Designing a nanobody against an OB-fold nucleic acid binding domain protein from Luteitalea

How can a binder grip a surface that is largely greasy, carries little charge and lies mostly in loops? This site on the Luteitalea OB-fold nucleic acid binding domain protein has two loop stretches rich in nonpolar residues, along with a few strand residues. A nanobody must fit those side chains while accommodating the polar groups among them.

Target sequence: MSRYSRPVLAVLLALGLAGCAMRAKTIADIRNDPGHYDHRQVEVTGRVTSAYSIPLVPYGLYKIDDGSAEITVLSQQRGTPSKGALVKVRGDVRQVANFGVTSVGLHIEEKDRDIVRR

Starting nanobody: EVQLVESGGGLVQAGESLRLSCAASGSSVSTKIVGWYRQPPGKQREGVAAILPNGKAYYAESVKGRFAISKANAKNTVYLQMNSLRPEDTAVYYCKVYEGFDSYWGQGTQVTVSS

Predicted structure:
């Protein structure tokens, strides 16, 4: 009886659901279904296309493009990465900023970033 | 349409105080970052103070301890209290509101501090 892999399927489905949330690997996936990703942590890698720092305030905005689409990243760390840098960003998807950047719209609230290369 | 109107500038003697006001319309200071900048004669515009939606304030080192930024959300107005003024504080003072990647300036108010 070919149905006896149901316990394995149930485990894979549970891992698949967690994996589906973590498998949002392209920016286009996030932009095409923002309600699914809202308040979810994602990890995306993209090249910085623009960066904007607010003087005196340890917040900044930058945009990254992974080849599929562009998304804004709200940084609460000192500084932003340089334009042209390839960065891996981990953070929460939000549709409204809570720190007075309310017109940003769909964005990632940065928790961490790594420069993939100089 | 976002408009910012600064007022409260003037001519004062060193050591005196002034309070600047920035009245906003078309944008809410309760949910935005608002900053004060100044442009001294012959120099580039520089940041002076900023206030976050949650009320946390940041200051340039040259004014820390002498200037205080605050806001009245009900009046949609941001203030800059300037104490112990010095001749080097002479500048046109501007307020600025940040709306994402956009920002909007007021027209400025002149502060002149004579020795």
């Amino acid at each position: 009886m070919s149905r006896y892999s149901r316990p394995v399927l149930a485990v894979l489905l549970a891992l698949g659901l967690a994996g589906c949330a973590m498998r949002a690997k392209t920016i286009a996936d996030i932009r095409n279904d923002p309600g699914h990703y809202d308040h979810r942590q994602v990890e995306v890698t993209g090249r910085v296309t623009s960066a904007y720092s607010i003087p005196l305030v340890p917040y900044g905005l930058y945009k990254i493009d992974d080849g599929s689409a562009e998304i804004t990243v709200l940084s609460q760390q000192r500084g932003t990465p340089s334009k042209g840098a390839l960065v891996k960003v981990r953070g929460d998807v939000r549709q409204v900023a809570n720190f007075g950047v309310t017109s940003v719209g769909l964005h990632i609230e940065e928790k961490d970033r790594d420069i993939v290369r100089r | 349409e976002v408009q910012l109107v600064e007022s409260g500038g003037g001519l004062v003697q060193a050591g005196e105080s002034l309070r600047l006001s920035c009245a906003a319309s078309g944008s809410s200071v309760s949910t935005k970052i608002v900053g004060w900048y100044r442009q001294p004669p012959g120099k580039q515009r520089e940041g002076v103070a900023a206030i976050l939606p949650n009320g946390k304030a940041y200051y340039a080192e040259s004014v820390k301890g002498r200037f205080a930024i605050s806001k009245a959300n009900a009046k949609n107005t941001v203030y800059l209290q300037m104490n112990s003024l010095r001749p080097e504080d002479t500048a046109v003072y501007y307020c600025k509101v940040y709306e994402g990647f956009d920002s909007y300036w007021g027209q400025g108010t002149q502060v002149t501090v004579s020795s």

The structures and binding effects described here may be plausible, but all are computed and none is measured. Residues are numbered sequentially along each chain, not by an antibody scheme. Each design is compared with the parent sequence, meaning the best one so far.

1. What does L52R/Y59N/E99D do? In the starting binder, CDR2 Leu52 rests on target Val57, while binder Tyr59 and CDR3 Glu99 only graze target Leu56 and Ser103, respectively. Predicted affinity rises, and this becomes the parent sequence. Arg52 keeps the Val57 contact and hydrogen-bonds to the target backbone at Pro58 and Gln76. Asp99 hydrogen-bonds to target Thr102, and binder Ile33 now reaches Val57. Adding polar bonds without sacrificing packing probably helps, though no single change can be credited.

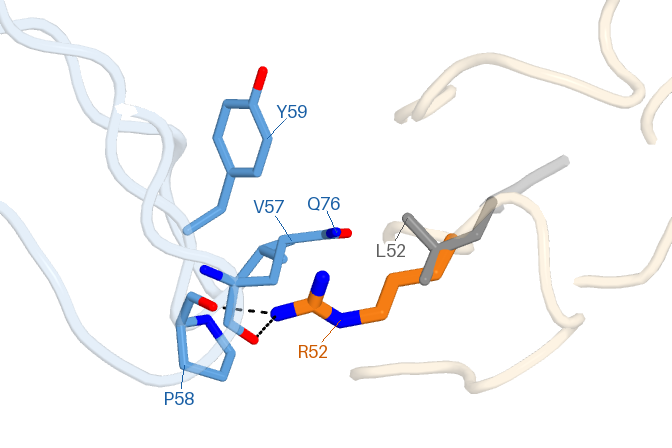
L52R beside target Val57, Pro58, Tyr59 and Gln76, with the old side chain gray, the new one orange and the target blue. Each close-up shows one of several predicted models, with close polar atoms joined by dashes; a bond that most other predictions lack is treated as absent in the text.

2. Binder Tyr58 in CDR2 lies against target Leu56, Val57 and Pro58, and binder Tyr98 in CDR3 against target Ile54. How does Y58S/Y98F fare? Predicted affinity falls sharply, and the parent sequence stays. The complex cannot be modelled reliably, so new contacts are unknown. Phenylalanine keeps a ring whereas serine gives one up, making Y58S the likelier cause.

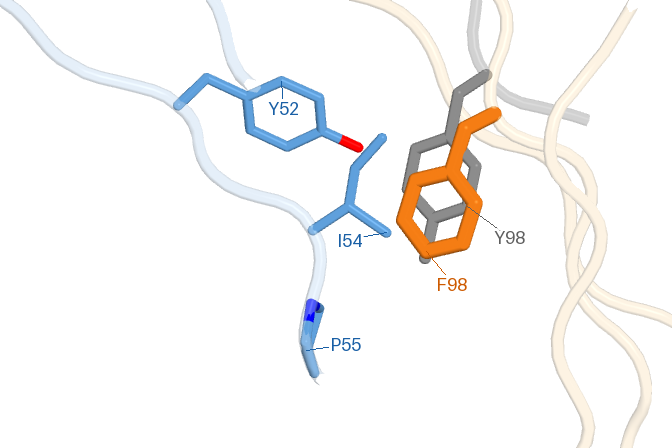
Y98F with target Tyr52, Ile54 and Pro55.

3. What follows from R52L/F101I, which replaces the binder's backbone-bonding arginine and the CDR3 ring lying on target Tyr52, Leu61, Lys63 and Thr72? The pair is predicted to be very harmful and is dropped. No dependable binding arrangement emerges. The starting design docked with Leu52, so suspicion falls on Ile101, whose branched shape may cover these strand residues poorly.

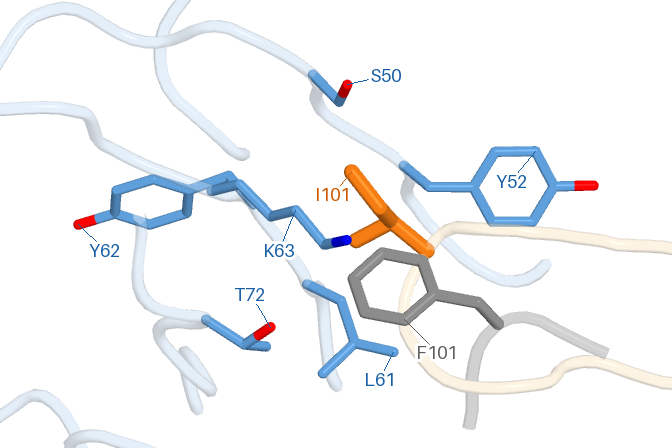
F101I with target Tyr52, Leu61, Lys63 and Thr72.

4. Binder Ser27 in CDR1 has no lasting target contact, while binder Phe101 covers the target's strand patch. What is the effect of S27Y/F101R? Predicted affinity is far lower, and neither change is kept. The nanobody's placement is uncertain. Arginine would put a positive charge near target Lys63 and give up aromatic packing, a plausible cost, although Tyr27 may contribute.

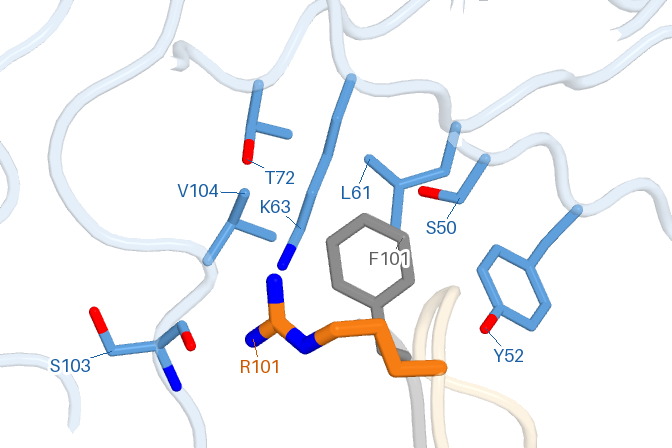
F101R laid onto the parent's pose, near target Tyr52, Leu61, Lys63 and Thr72.

5. How does K32H/A50L/Y58I compare? Binder Lys32 in CDR1 touches target Thr102, Ala50 in CDR2 brushes target Leu56 and Val57, and binder Tyr58 covers that same loop. Predicted affinity falls steeply, leaving the parent sequence in place. Without a trustworthy structure, the cause is conjecture: leucine may crowd the loop, and isoleucine lacks tyrosine's flat face.

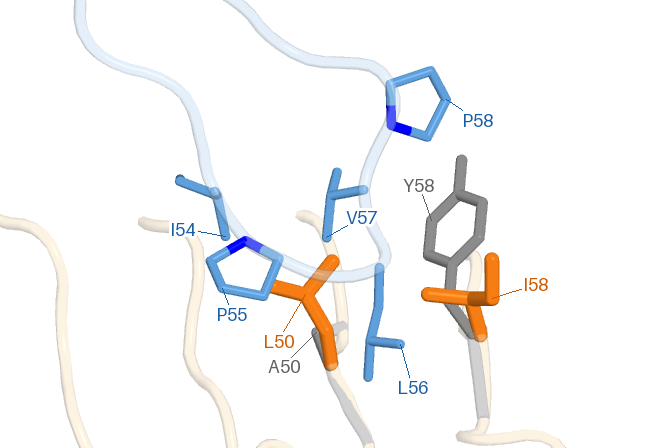
Y58I and A50L laid onto the parent's pose, along target Ile54 to Pro58.

6. Binder Lys32 and Asp99 both touch target Thr102, the latter with a hydrogen bond. What happens with K32R/D99E? The pair is predicted to be harmless but brings no clear gain, so it is not adopted. Glu99 retains the bond and the packing, while Arg32 only skims target Val101 and Thr102. Preserving both charges and the bond may explain the similar result.

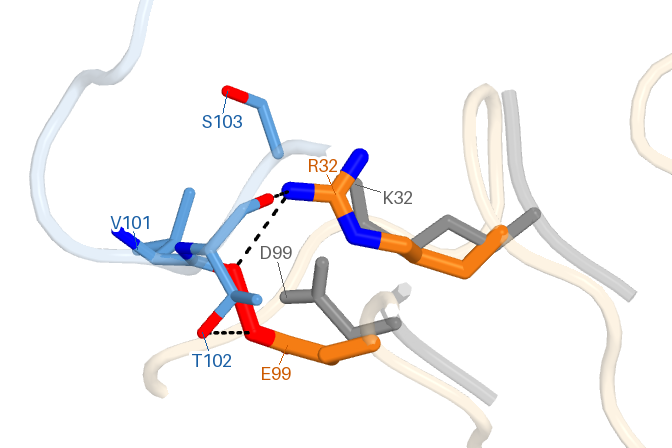
K32R and D99E with target Val101, Thr102 and Ser103.

7. What about D99F/G100A, where binder Asp99 bonds to target Thr102 and binder Gly100 lightly meets target Leu61, Thr102 and Val104? Predicted affinity is lower, and the parent sequence stands. Both new residues make only glancing contacts. The Thr102 bond disappears, as does the bond from binder Arg52 to target Pro58. The added nonpolar bulk apparently finds too little packing to repay those losses.

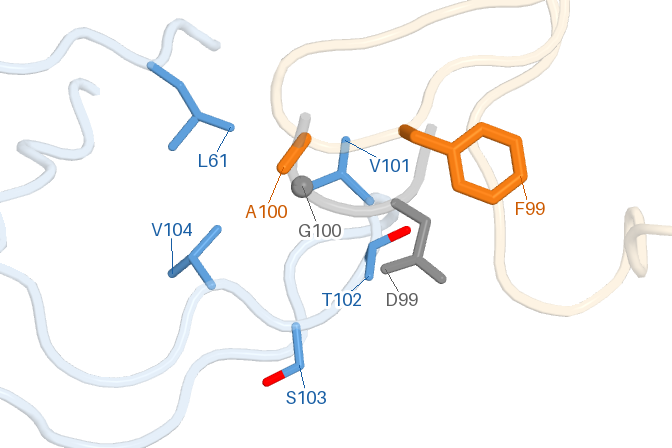
G100A and D99F with target Leu61, Val101, Thr102 and Val104.

8. Binder Gly26 in CDR1 makes no consistent contact, and binder Tyr58 spans target Leu56 to Pro58. Where does G26K/Y58L lead? It is predicted to be strongly harmful and is set aside. No reliable docked structure results. If the change at the contacting position is responsible, hydrophobicity alone cannot substitute for tyrosine's broad ring.

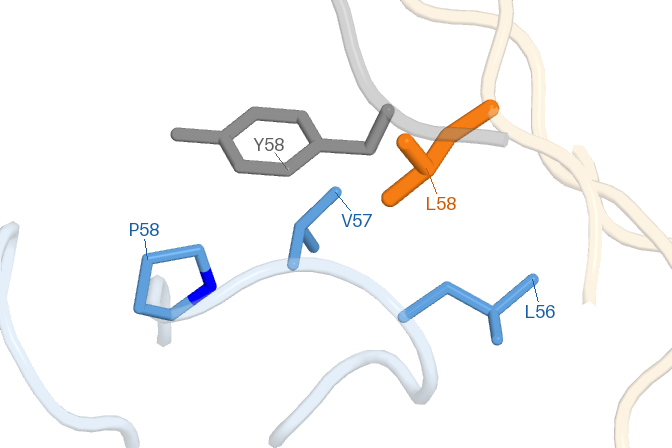
Y58L with target Leu56, Val57 and Pro58.

9. What comes of I33M/R52G/Y58G? Binder Ile33 in CDR1 sits among target Ile54, Val57 and Tyr59, on the loop that binder Arg52 and Tyr58 also contact. Predicted affinity is much lower, and the changes are discarded. The binding geometry is unresolved. Two glycines remove two contacting side chains and may loosen CDR2, which obscures any effect of methionine.

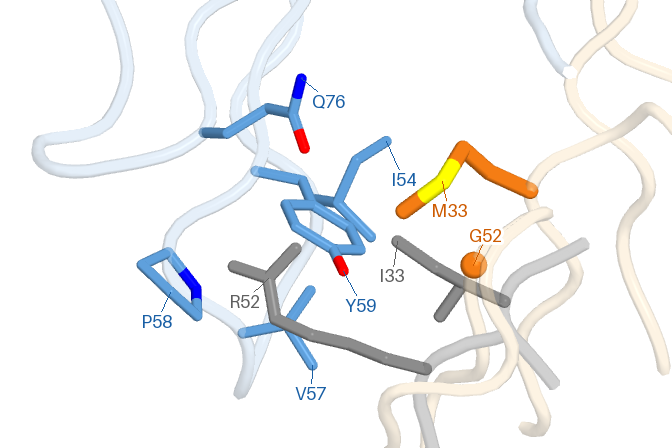
I33M and R52G with target Ile54, Val57, Pro58, Tyr59 and Gln76.

10. Binder Lys32 leans on target Thr102, while binder Arg52 touches target Val57 and bonds to the backbone of Pro58 and Gln76. How does K32T/R52K turn out? It is predicted to be helpful and becomes the parent sequence. Lys52 preserves arginine's contacts, and Thr32 meets target Phe99. Binder Asp99 gains hydrogen bonds to the backbone of target Gly100 and Val101. The shorter threonine may let that loop settle around the carboxylate, though the two changes are not tested separately.

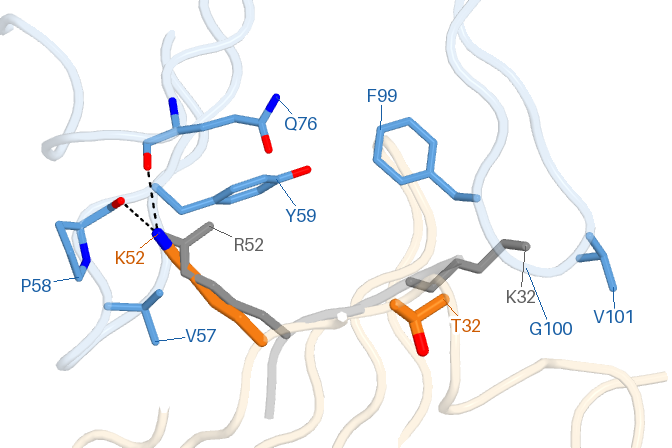
R52K and K32T with target Val57, Pro58, Gln76 and Phe99.

11. What does Y58T/G100D bring, given that binder Tyr58 covers target Leu56 to Pro58 and binder Gly100 grazes target Leu61, Phe99 and Thr102? Predicted affinity falls a long way, so the parent sequence remains. The modelled placement is too doubtful to give contacts. Losing the ring, or pushing a charge toward nonpolar side chains, could each account for the result.

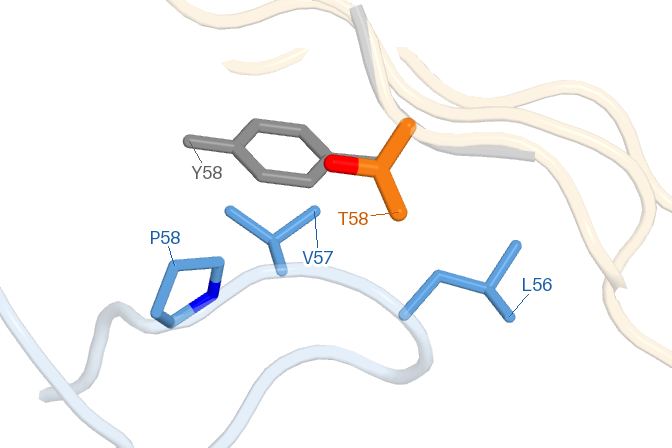
Y58T laid onto the parent's pose, beside target Leu56, Val57 and Pro58.

12. Binder Ile33 contacts target Ile54, Val57 and Tyr59, and binder Tyr98 also touches Ile54. What is the result of I33V/Y98D? Predicted affinity is higher, and both changes pass into the parent sequence. Val33 keeps all three contacts. Asp98 still touches Ile54 and now hydrogen-bonds to target Tyr52, as does the backbone of binder Asp102, while binder Thr31 reaches target Phe99. These gains seem to outweigh two losses, the bond from binder Lys52 to target Pro58 and the contact of binder Ala60 with target Leu56.

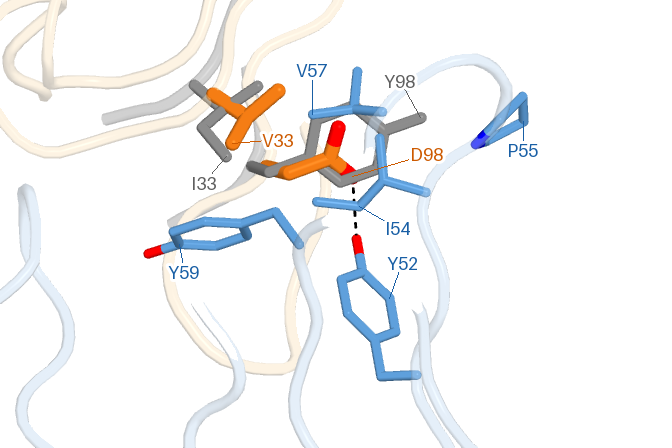
I33V and Y98D with target Tyr52, Ile54, Val57 and Tyr59.

13. How does V33I/D99K/D102G perform? Binder Val33 touches target Ile54, Val57 and Tyr59, binder Asp99 bonds along target Gly100 to Thr102, and binder Asp102 bonds through its backbone to target Tyr52. The combination is predicted to be very harmful and is not retained. Ile33 keeps the same partners, but Lys99 makes only a backbone bond to target Ser103, and Gly102 has no steady partner. Binder Val2, Thr32 and Tyr37 also lose contacts. Charge reversal is a likely cause, since lysine's side chain cannot accept hydrogen bonds from backbone NH groups.

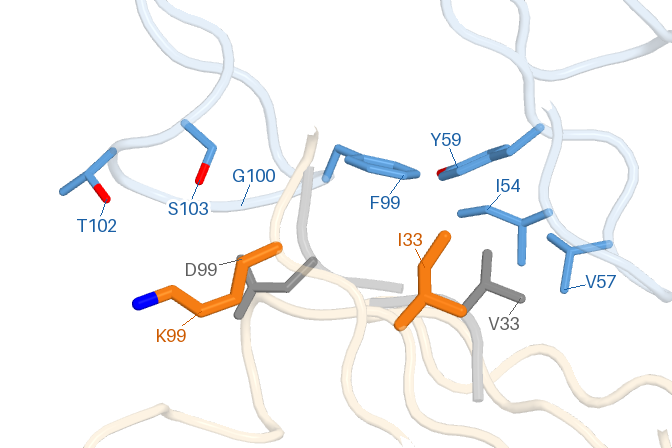
D99K and V33I with target Ile54, Val57, Tyr59, Thr102 and Ser103.

14. Binder Pro53 in CDR2 rests on target Tyr59, and the backbone of binder Asp102 bonds to target Tyr52. What does P53E/D102G do? Predicted affinity is far lower, and the parent sequence is kept. No convincing complex is found. Removing a proline and adding a glycine could make both binding loops floppier, but there are no contacts to confirm this.

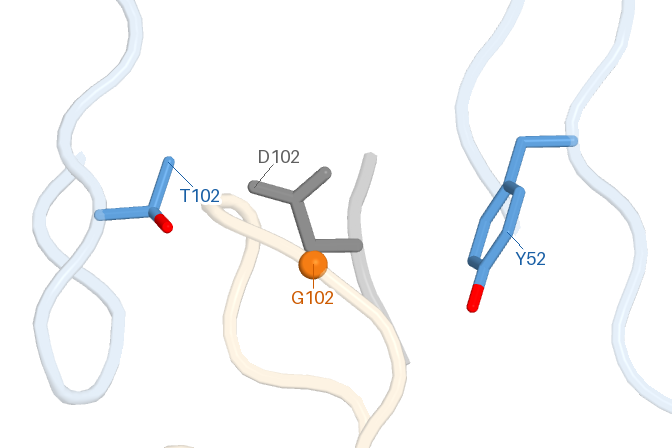
D102G laid onto the parent's pose, near target Tyr52 and Thr102.

15. What happens with S28P/D98I/D99E? Binder Ser28 in CDR1 brushes target Gly100, binder Asp98 bonds to target Tyr52, and binder Asp99 bonds along target Gly100 to Thr102. Predicted affinity falls markedly, and the design is dropped. Pro28 presses on Gly100, while Ile98 keeps its packing but loses the hydrogen bond. Glu99 still bonds to target Val101 and Thr102, with a sparser hold on the backbone. Binder Thr31 trades target Phe99 for a bond to Gly100, and binder Val2 and Tyr37 lose their contacts. The thinner polar network may be responsible, though glutamate was tolerated in design 6, before that network had grown.

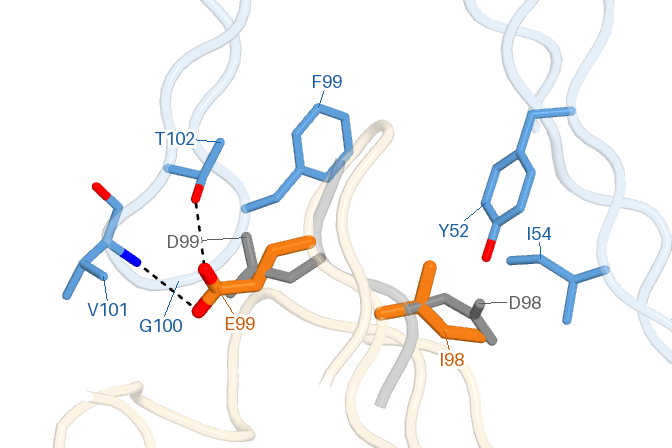
D99E and D98I with target Tyr52, Ile54 and Phe99 to Thr102.

16. Binder Ala50 lightly meets target Pro55, Leu56 and Val57, while binder Asp102 offers its backbone to target Tyr52. How does A50Y/D102Y fare? It is predicted to be highly harmful, and neither change is carried forward. The nanobody cannot be placed with any certainty. Tyr50 may be too large for the space beside the loop, as Leu50 may have been, but Tyr102 could share the blame.

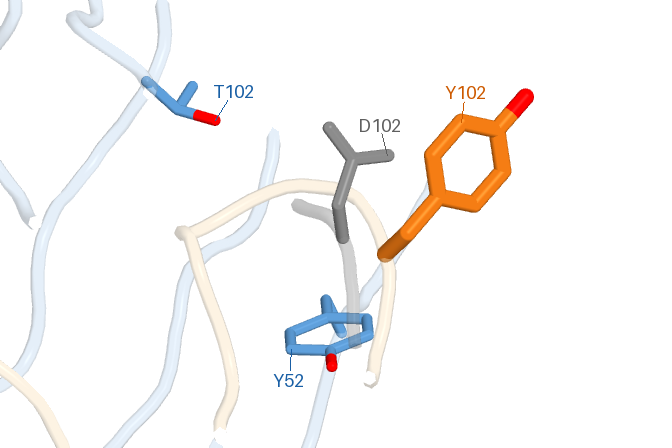
D102Y laid onto the parent's pose, near target Tyr52 and Thr102.

The best overall is design 12, which carries K32T/I33V/L52K/Y59N/Y98D/E99D. Its predicted affinity is far higher than the starting nanobody's, and its interface is modelled with confidence.

Final sequence: EVQLVESGGGLVQAGESLRLSCAASGSSVSTTVVGWYRQPPGKQREGVAAIKPNGKAYNAESVKGRFAISKANAKNTVYLQMNSLRPEDTAVYYCKVDDGFDSYWGQGTQVTVSS

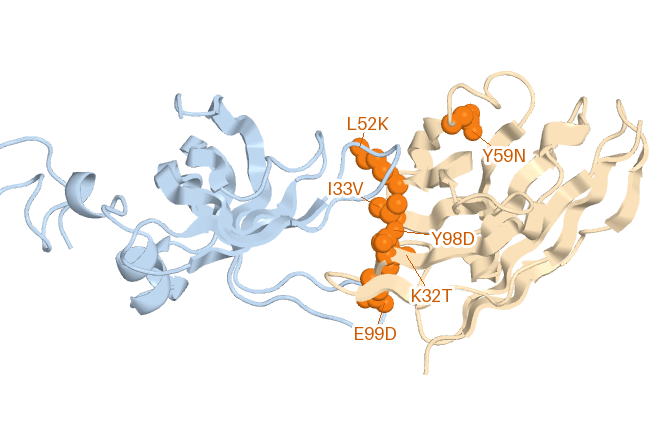
The whole final complex, with the target pale blue, the binder pale orange and side chains that differ from the start as orange spheres.

For this target, the predictions favor nonpolar packing supplemented by well-placed hydrogen bonds. The target loop from Ile54 to Tyr59 is best covered by binder Tyr58, Pro53, framework Tyr37 and valine or isoleucine at 33. Lysine or arginine at binder position 52 touches that loop while bonding to the backbone of target Gln76. The target's strand patch suits an aromatic ring, binder Phe101. Short carboxylates are favored at binder positions 98 and 99, the first for target Tyr52 and the second for target Gly100 to Thr102, with binder Thr31 and Thr32 against target Phe99.

The predictions disfavor replacing binder Tyr58 or Phe101, enlarging binder Ala50 or Gly100, putting an aromatic or positive side chain at 99, and disturbing binder Pro53 or Asp102. Every design combines changes, so each of these preferences is an inference, with the most repeated support for keeping Tyr58.